Target, a 4'-phosphopantetheinyl transferase family protein from an unclassified Streptomyces (possibly a single domain): MGVDLERVRPMDVSSLAPGVLSAGERRHLGEVPPEFRPAEFLRCWTRKEAVVKASGIGIEAELGAIDVTPGQDCAEVNHKVPGCEFGSWSVTDLPARADLISAIAVPARS

Starting binder, a nanobody numbered sequentially along its chain: QVQLVESGGGLVQAEGSLRLSCLVSGDSGPILYQGWYRQAPGKQREFVARISIFGTTFYADSVRGRFTISKDNSKKTLYLQMGSLQPEDTAVYYCRLATLGSYWGQGTQVTVSS

Computed backbone of the complex, before any changes:
Amino acid sequence: MGVDLERVRPMDVSSLAPGVLSAGERRHLGEVPPEFRPAEFLRCWTRKEAVVKASGIGIEAELGAIDVTPGQDCAEVNHKVPGCEFGSWSVTDLPARADLISAIAVPARS
Amino acid sequence: QVQLVESGGGLVQAEGSLRLSCLVSGDSGPILYQGWYRQAPGKQREFVARISIFGTTFYADSVRGRFTISKDNSKKTLYLQMGSLQPEDTAVYYCRLATLGSYWGQGTQVTVSS
């Protein structure tokens, strides 16, 4: 399994989004009020990091190819990485303090 | 353009310690991950450790508990503190950045003798 935890903070979401978010995730982010976009970006980031850690891969430059469906309470993710086996993951947000965002990725059952 | 300059490699006895540094110069834009790979003679390059733009670390199982990755954003420097070194850790160690693109350093030799 993989887990990630991040503190909510101000950030330049527009500079980070091209390297991190899928097209669908960028569209979702545009529907969020600007003051909440950093937190919603981090929700996507923590879900992706949980998947990457769970699959055991190293540095990954293709985060935009992972769609973690931020508008849903749970996401099922198939992750393709050059040189690695495909994995199927179930990703959910974990309860956390208001200033923290956390996600867990576990193997998807059949 | 981006340049990565590794330093801190060398010869060390088993159970010893070394600290590797990687100086990042040039304008890379946002660096999503910074990390270390290594390649021993006759083996494929393997992942060692990474730190994300937000400071979260991840390690290969073979080095977990012995190596610590860190960064200093003000100095644009990535570090790898290597402790409890064993001869199996002998390799060329490479610094890597992941931005929108991917960048590699030239490598620094680490040799652990018995």
């Amino acid at each position: 399994m993989g887990v990630d935890l991040e503190r909510v903070r101000p950030m330049d979401v527009s500079s980070l989004a091209p390297g991190v978010l899928s097209a669908g995730e960028r569209r979702h982010l545009g529907e969020v009020p600007p003051e909440f976009r950093p937190a919603e970006f981090l929700r996507c980031w923590t879900r992706k990091e949980a998947v990457v850690k769970a699959s055991g891969i190293g540095i990954e430059a293709e985060l935009g190819a992972i769609d973690v469906t931020p508008g849903q309470d749970c996401a099922e993710v198939n992750h393709k990485v050059p040189g690695c086996e495909f994995g199927s993951w179930s990703v959910t947000d974990l309860p956390a303090r208001a200033d923290l965002i956390s996600a867990i990725a576990v193997p998807a059952r059949s | 353009q981006v340049q990565l300059v590794e330093s801190g490699g060398g010869l060390v006895q088993a159970e010893g310690s070394l600290r590797l540094s990687c100086l990042v110069s040039g304008d890379s834009g946002p660096i999503l991950y910074q990390g270390w790979y290594r390649q021993a003679p006759g083996k494929q390059r393997e992942f060692v450790a990474r730190i994300s733009i937000f400071g979260t670390t991840f390690y290969a199982d073979s080095v977990r508990g012995r190596f610590t990755i860190s960064k200093d954003n003000s100095k644009k420097t990535l570090y790898l503190q290597m402790g409890s070194l064993q001869p199996e850790d002998t390799a060329v160690y490479y610094c890597r950045l992941a931005t929108l693109g991917s960048y590699w350093g030239q490598g620094t030799q680490v040799t652990v003798s018995s």

The site includes the target's helical residues Leu16, Val20, Phe41, Leu42, Trp45, Glu49 and Lys53, a strand carrying Glu6, and a loop from Gly56 to Glu62. All structures and outcomes here are computed, so every verdict on binding is a prediction. Each candidate is built on the running best, initially the starting binder.

The first candidate is Arg50Gly + Phe54Pro, both in CDR2. Arg50 forms a salt bridge with target Glu49, hydrogen-bonds to the Gly58 backbone and lies against Ile59, while Phe54 nestles among the target's Glu6, Arg9, Met11, Phe41, Leu42 and Trp45. For this binder, the pair is predicted to hinder binding severely. No reliable pose emerges, and losing either the charge pair or the ring could be responsible.

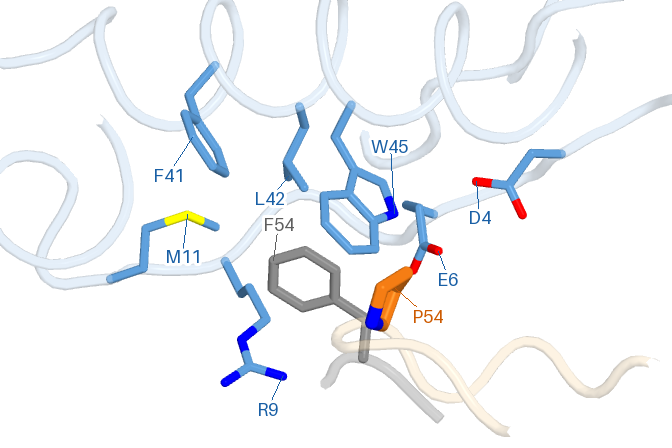
Phe54Pro laid onto the earlier pose, with the old side chain gray, the new one orange and target residues, including Phe41, Leu42 and Trp45, blue. These views use one predicted model apiece and draw its polar contacts as dashes; the text follows the consensus of the predictions, so the two can differ.

Phe54Val + Phe58Tyr changes the same ring and another CDR2 ring, which rests on target Lys53. What follows in the model is heavy impairment of binding. The nanobody's placement is uncertain. Valine may be too short to span the hydrophobic patch, though the tyrosine's effect cannot be separated.

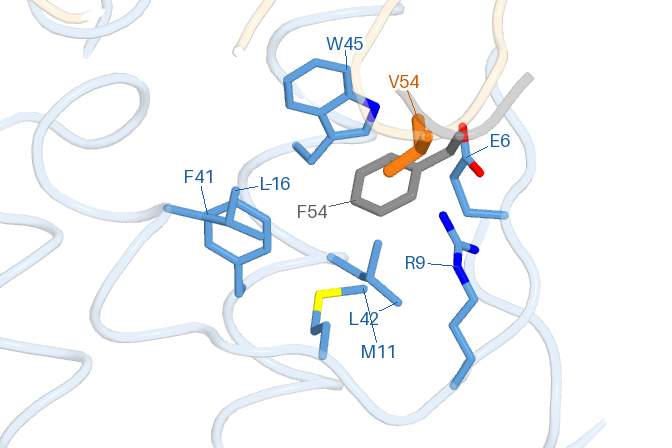
Phe54Val near target Met11, Phe41, Leu42 and Trp45.

Phe54Lys alone alters the residue facing target Met11, Phe41 and Trp45. The model expects binding to fall steeply. It finds no convincing pose, plausibly because a flexible, charged chain replaces a flat ring in largely nonpolar surroundings, near target Arg9.

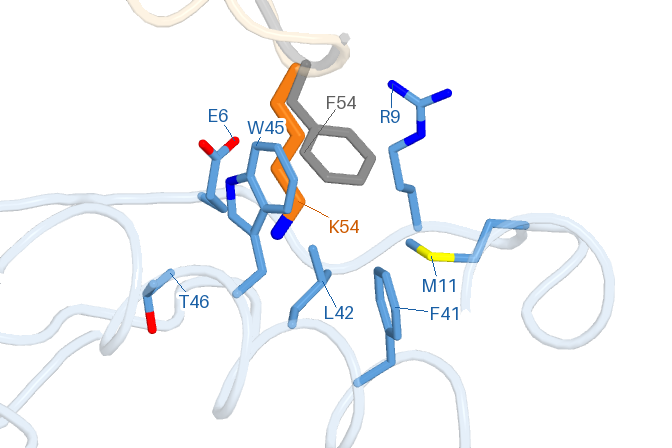
Phe54Lys laid onto the earlier pose, among target Arg9, Met11, Phe41 and Trp45.

Ile53Asp changes the neighboring CDR2 residue, which leans on target Trp45. In this variant, predicted recognition of the target is far poorer. The complex is poorly defined. A carboxylate probably pays to shed water here and gets little back from the tryptophan.

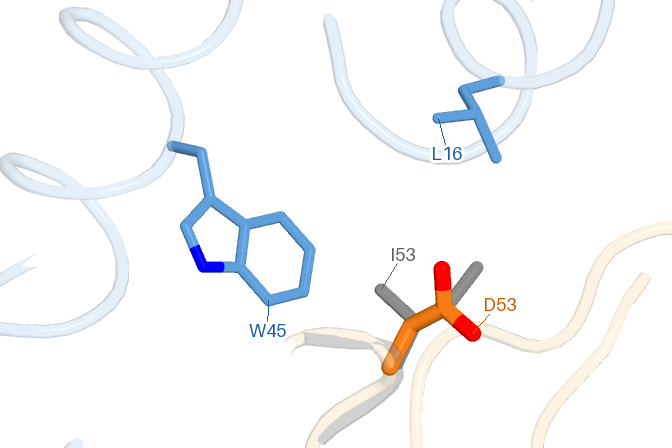
Ile53Asp laid onto the earlier pose, beside target Leu16 and Trp45.

Ser52His + Phe58Trp enlarges the CDR2 residues touching target Trp45 and Lys53, respectively. With both in place, modelled binding is much weaker than for the running best. No dependable arrangement is found, perhaps because one or both rings crowd the interface.

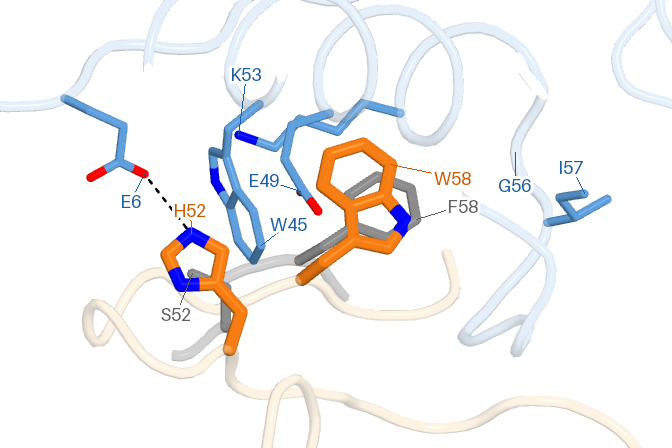
Ser52His + Phe58Trp near target Trp45, Glu49 and Lys53.

Gly35Ser + Phe54Tyr edits a CDR1 glycine that grazes target Ile59 and the ring beside target Phe41 and Leu42. The pair is predicted to hinder binding badly. The pose is unresolved. Both edits are modest, so one of these positions may have little room for a hydroxyl.

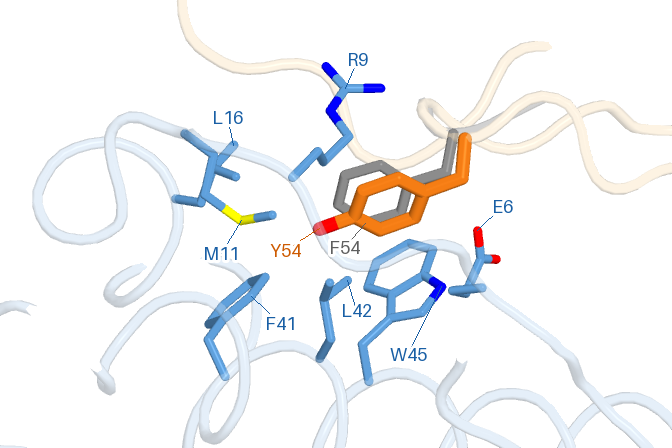
Phe54Tyr laid onto the earlier pose, among target Met11, Phe41, Leu42 and Trp45.

Arg50Ile + Arg96Ser replaces the partner of target Glu49 and a CDR3 arginine lying against target Ile59. The computed result is a large impairment of binding. No trustworthy pose remains. Isoleucine can make neither Arg50's salt bridge nor its side-chain hydrogen bonds, and serine shortens the reach toward Ile59, so both may contribute.

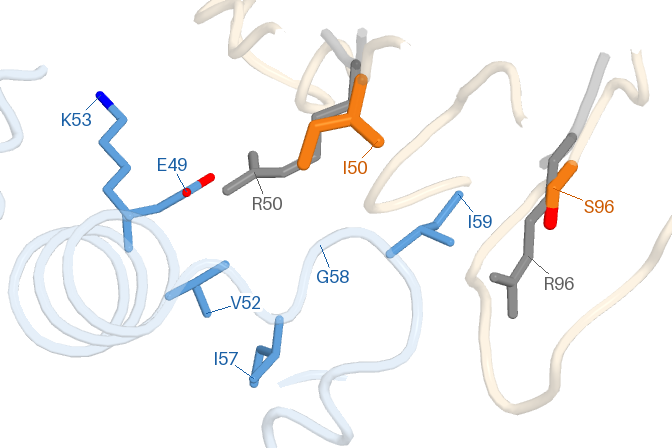
Arg50Ile + Arg96Ser near target Glu49, Gly58 and Ile59.

Phe58Arg changes only the ring on target Lys53. The model expects binding to fall sharply. It cannot place the binder with confidence, and repulsion between the new arginine and the lysine is a likely cause.

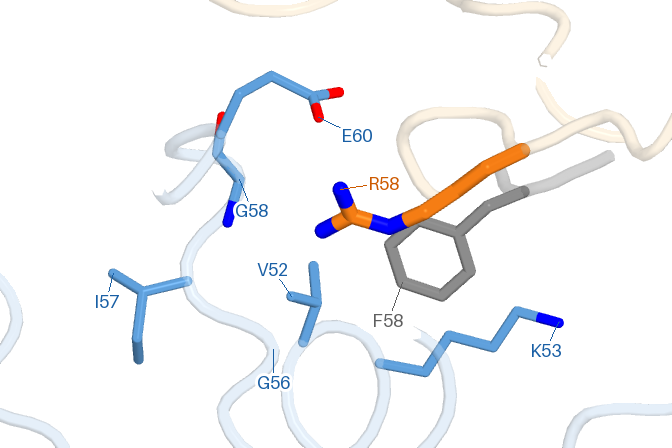
Phe58Arg near target Lys53 and the Gly56 to Glu60 stretch.

Ser52Thr + Leu100Gly edits the serine against target Trp45 and a CDR3 leucine against target Pro18. Predicted recognition of the target is better, and this candidate becomes the running best. Thr52 keeps the Trp45 contact, while Gly100 only brushes Gly19 and Ala61. The binder's Tyr37 and Arg96 gain hydrogen bonds to the backbone of target Ile57 and Ile59, respectively. Meanwhile, binder Arg50 nears the like-charged Lys53, Pro30 leaves Ser15, and Ile53 eases off Trp45. The nanobody seems to settle more closely on the target loop, but neither edit can be credited alone.

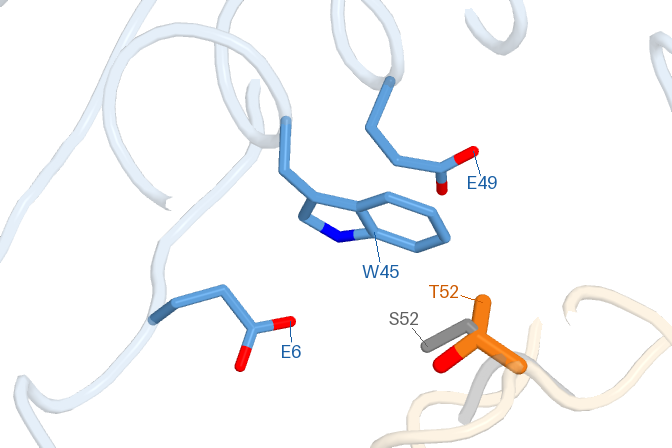
Ser52Thr near target Glu6, Trp45 and Glu49.

Tyr33Lys changes a CDR1 residue that hydrogen-bonds to target Glu49 and packs against it, Trp45, Ile59 and Leu63. With lysine in place, predicted binding is far weaker than for the running best. Lys33 forms a salt bridge with Glu49 and still touches Trp45 and Ile59, but loses Leu63. The charge pair apparently cannot make up for the ring's broad packing.

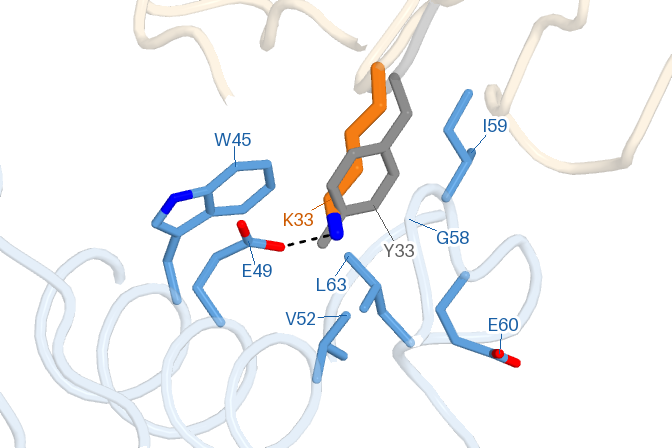
Tyr33Lys among target Trp45, Glu49, Ile59 and Leu63.

Ile53Val trims a side chain that now only skims target Leu16 and Trp45. The edit is predicted to be about binding-neutral, and the running best keeps isoleucine. Valine makes the same faint contacts. Together with the earlier aspartate, this suggests that nonpolar character matters more here than exact size.

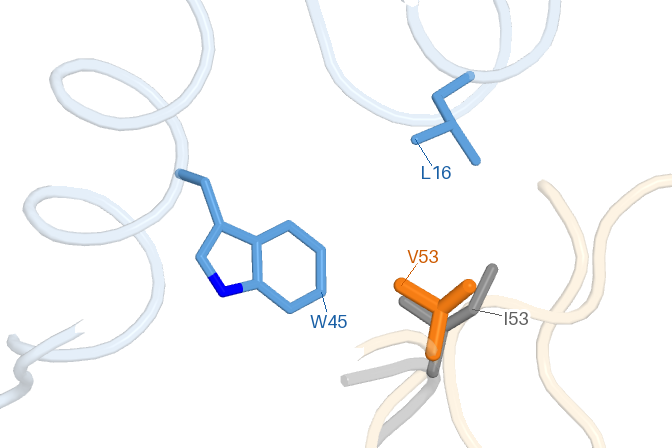
Ile53Val beside target Leu16 and Trp45.

Leu32Asp + Thr52Asp replaces a CDR1 leucine resting on target Gly19 and Val20 and the threonine on Trp45. What follows is a major predicted impairment of binding. The model settles on no clear pose. Both carboxylates would face nonpolar surface, and Asp52 might also repel target Glu49.

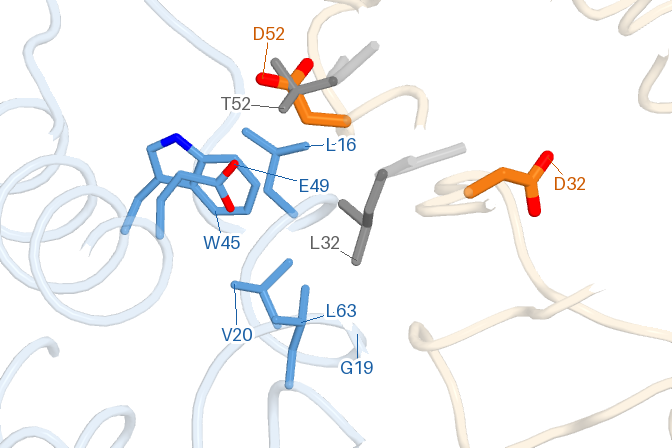
Leu32Asp + Thr52Asp near target Gly19, Val20, Trp45 and Glu49.

Tyr33Glu + Phe58Ala removes the ring bonded to target Glu49 and the ring on Lys53. The model expects binding to drop a long way. Glu33 sits close to the like-charged Glu49 without the tyrosine's packing, and Ala58 makes no lasting contact. Binder Tyr37 and Arg50 lose their backbone bonds to Ile57 and Gly58, although Trp104 picks up target Glu60. Repulsion and lost packing at position 33 are plausible causes, but are not isolated.

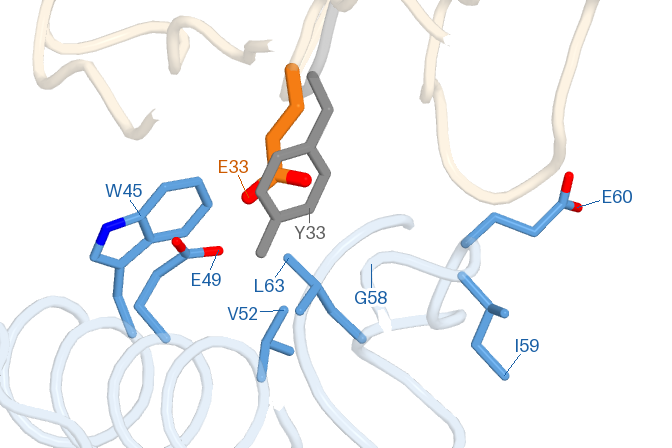
Tyr33Glu among target Trp45, Glu49, Ile59 and Leu63.

Pro30Gly changes the CDR1 proline against target Leu16. In this variant, modelled recognition is much poorer. Gly30 has no steady contact, and binder Tyr37 loses its bond to the Ile57 backbone. Proline probably supplies both a nonpolar surface and stiffness for the loop.

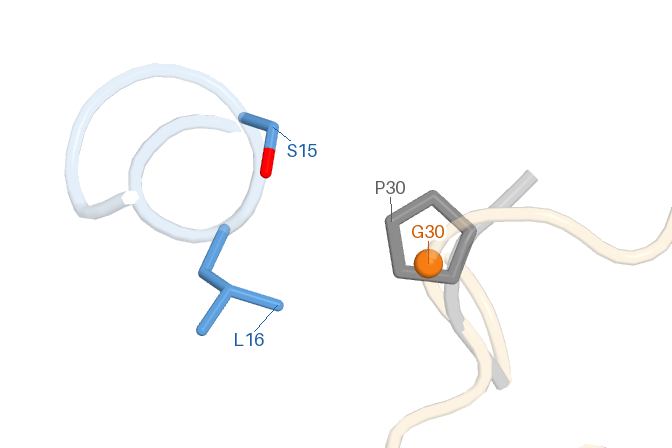
Pro30Gly beside target Ser15 and Leu16.

Phe58Asn again replaces the ring on target Lys53. With asparagine in place, predicted binding is stronger than for the running best, so the edit is carried forward. Asn58 makes only slight contact with Lys53, while binder Arg50 gains packing against target Gly58. The ring is evidently dispensable, and a smaller, neutral polar residue may let Arg50 sit closer to the loop.

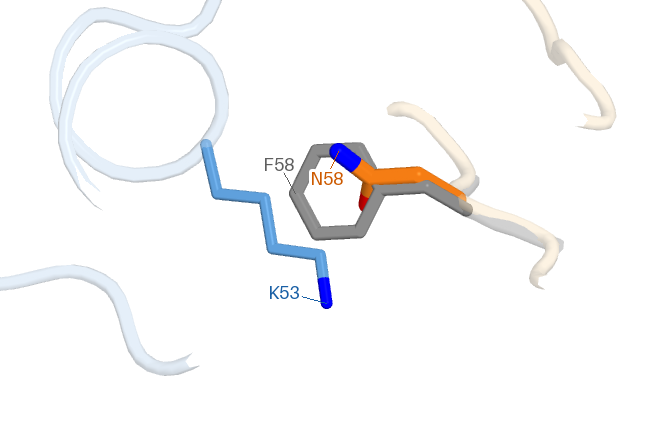
Phe58Asn beside target Lys53.

Pro30Ile + Arg96Leu edits the proline, now touching target Ser15 and Leu16, and the arginine on Ile59. For this binder, the pair is predicted to hinder binding greatly. Both new residues keep those contacts, so the edited positions offer no direct explanation. Elsewhere, binder Tyr33 gains packing on Trp45, but Phe47 leaves Ile57 and Arg50 loses its bond to the Gly58 backbone, suggesting a shifted fit on the loop.

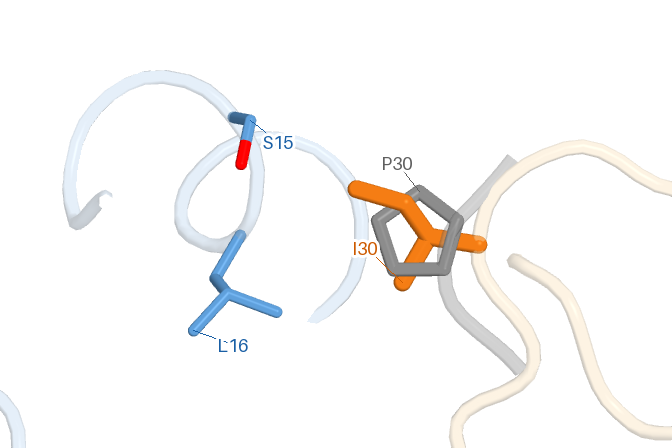
Pro30Ile beside target Ser15 and Leu16.

The best design overall carries Ser52Thr + Phe58Asn + Leu100Gly. Its predicted binding is far better than the starting binder's, with moderate confidence in the modelled interface.

Final sequence: QVQLVESGGGLVQAEGSLRLSCLVSGDSGPILYQGWYRQAPGKQREFVARITIFGTTNYADSVRGRFTISKDNSKKTLYLQMGSLQPEDTAVYYCRLATGGSYWGQGTQVTVSS

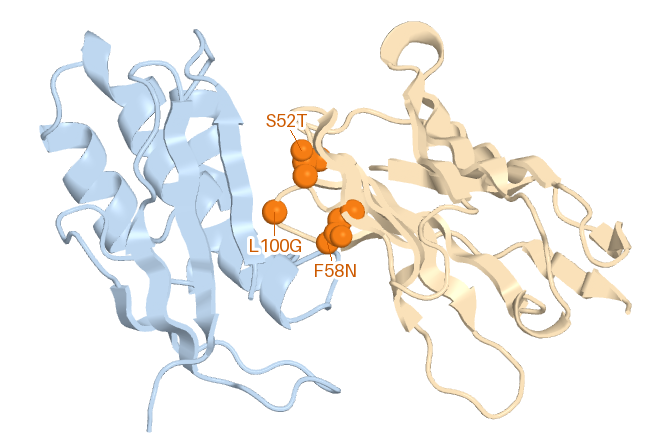
The final complex, with the target pale blue, the binder pale orange and the side chains that differ from the start as orange spheres.

The predictions favor a binder with two aromatic anchors: Phe54 in the patch around target Met11, Phe41, Leu42 and Trp45, and Tyr33 bonded to Glu49 while packing on Ile59 and Leu63. They also favor keeping Arg50, paired with Glu49 and bonded to the Gly58 backbone, although it is only ever edited alongside another residue. Binder Tyr37, Phe47 and Arg96 complete the hold on the target's Ile57 to Ile59 stretch, and Thr56 bonds to Glu6.

Around this core, the model prefers proline at binder position 30 and a nonpolar residue at 53, and the best design retains Leu32 against target Val20. Small, neutral residues suit the rest: asparagine at 58, and threonine at 52 together with glycine at 100. The predictions argue against charges at 33, 53 or 54, arginine facing target Lys53, and enlarging 52 and 58 together. Even a new salt bridge to Glu49 is predicted to be a poor trade for the tyrosine ring.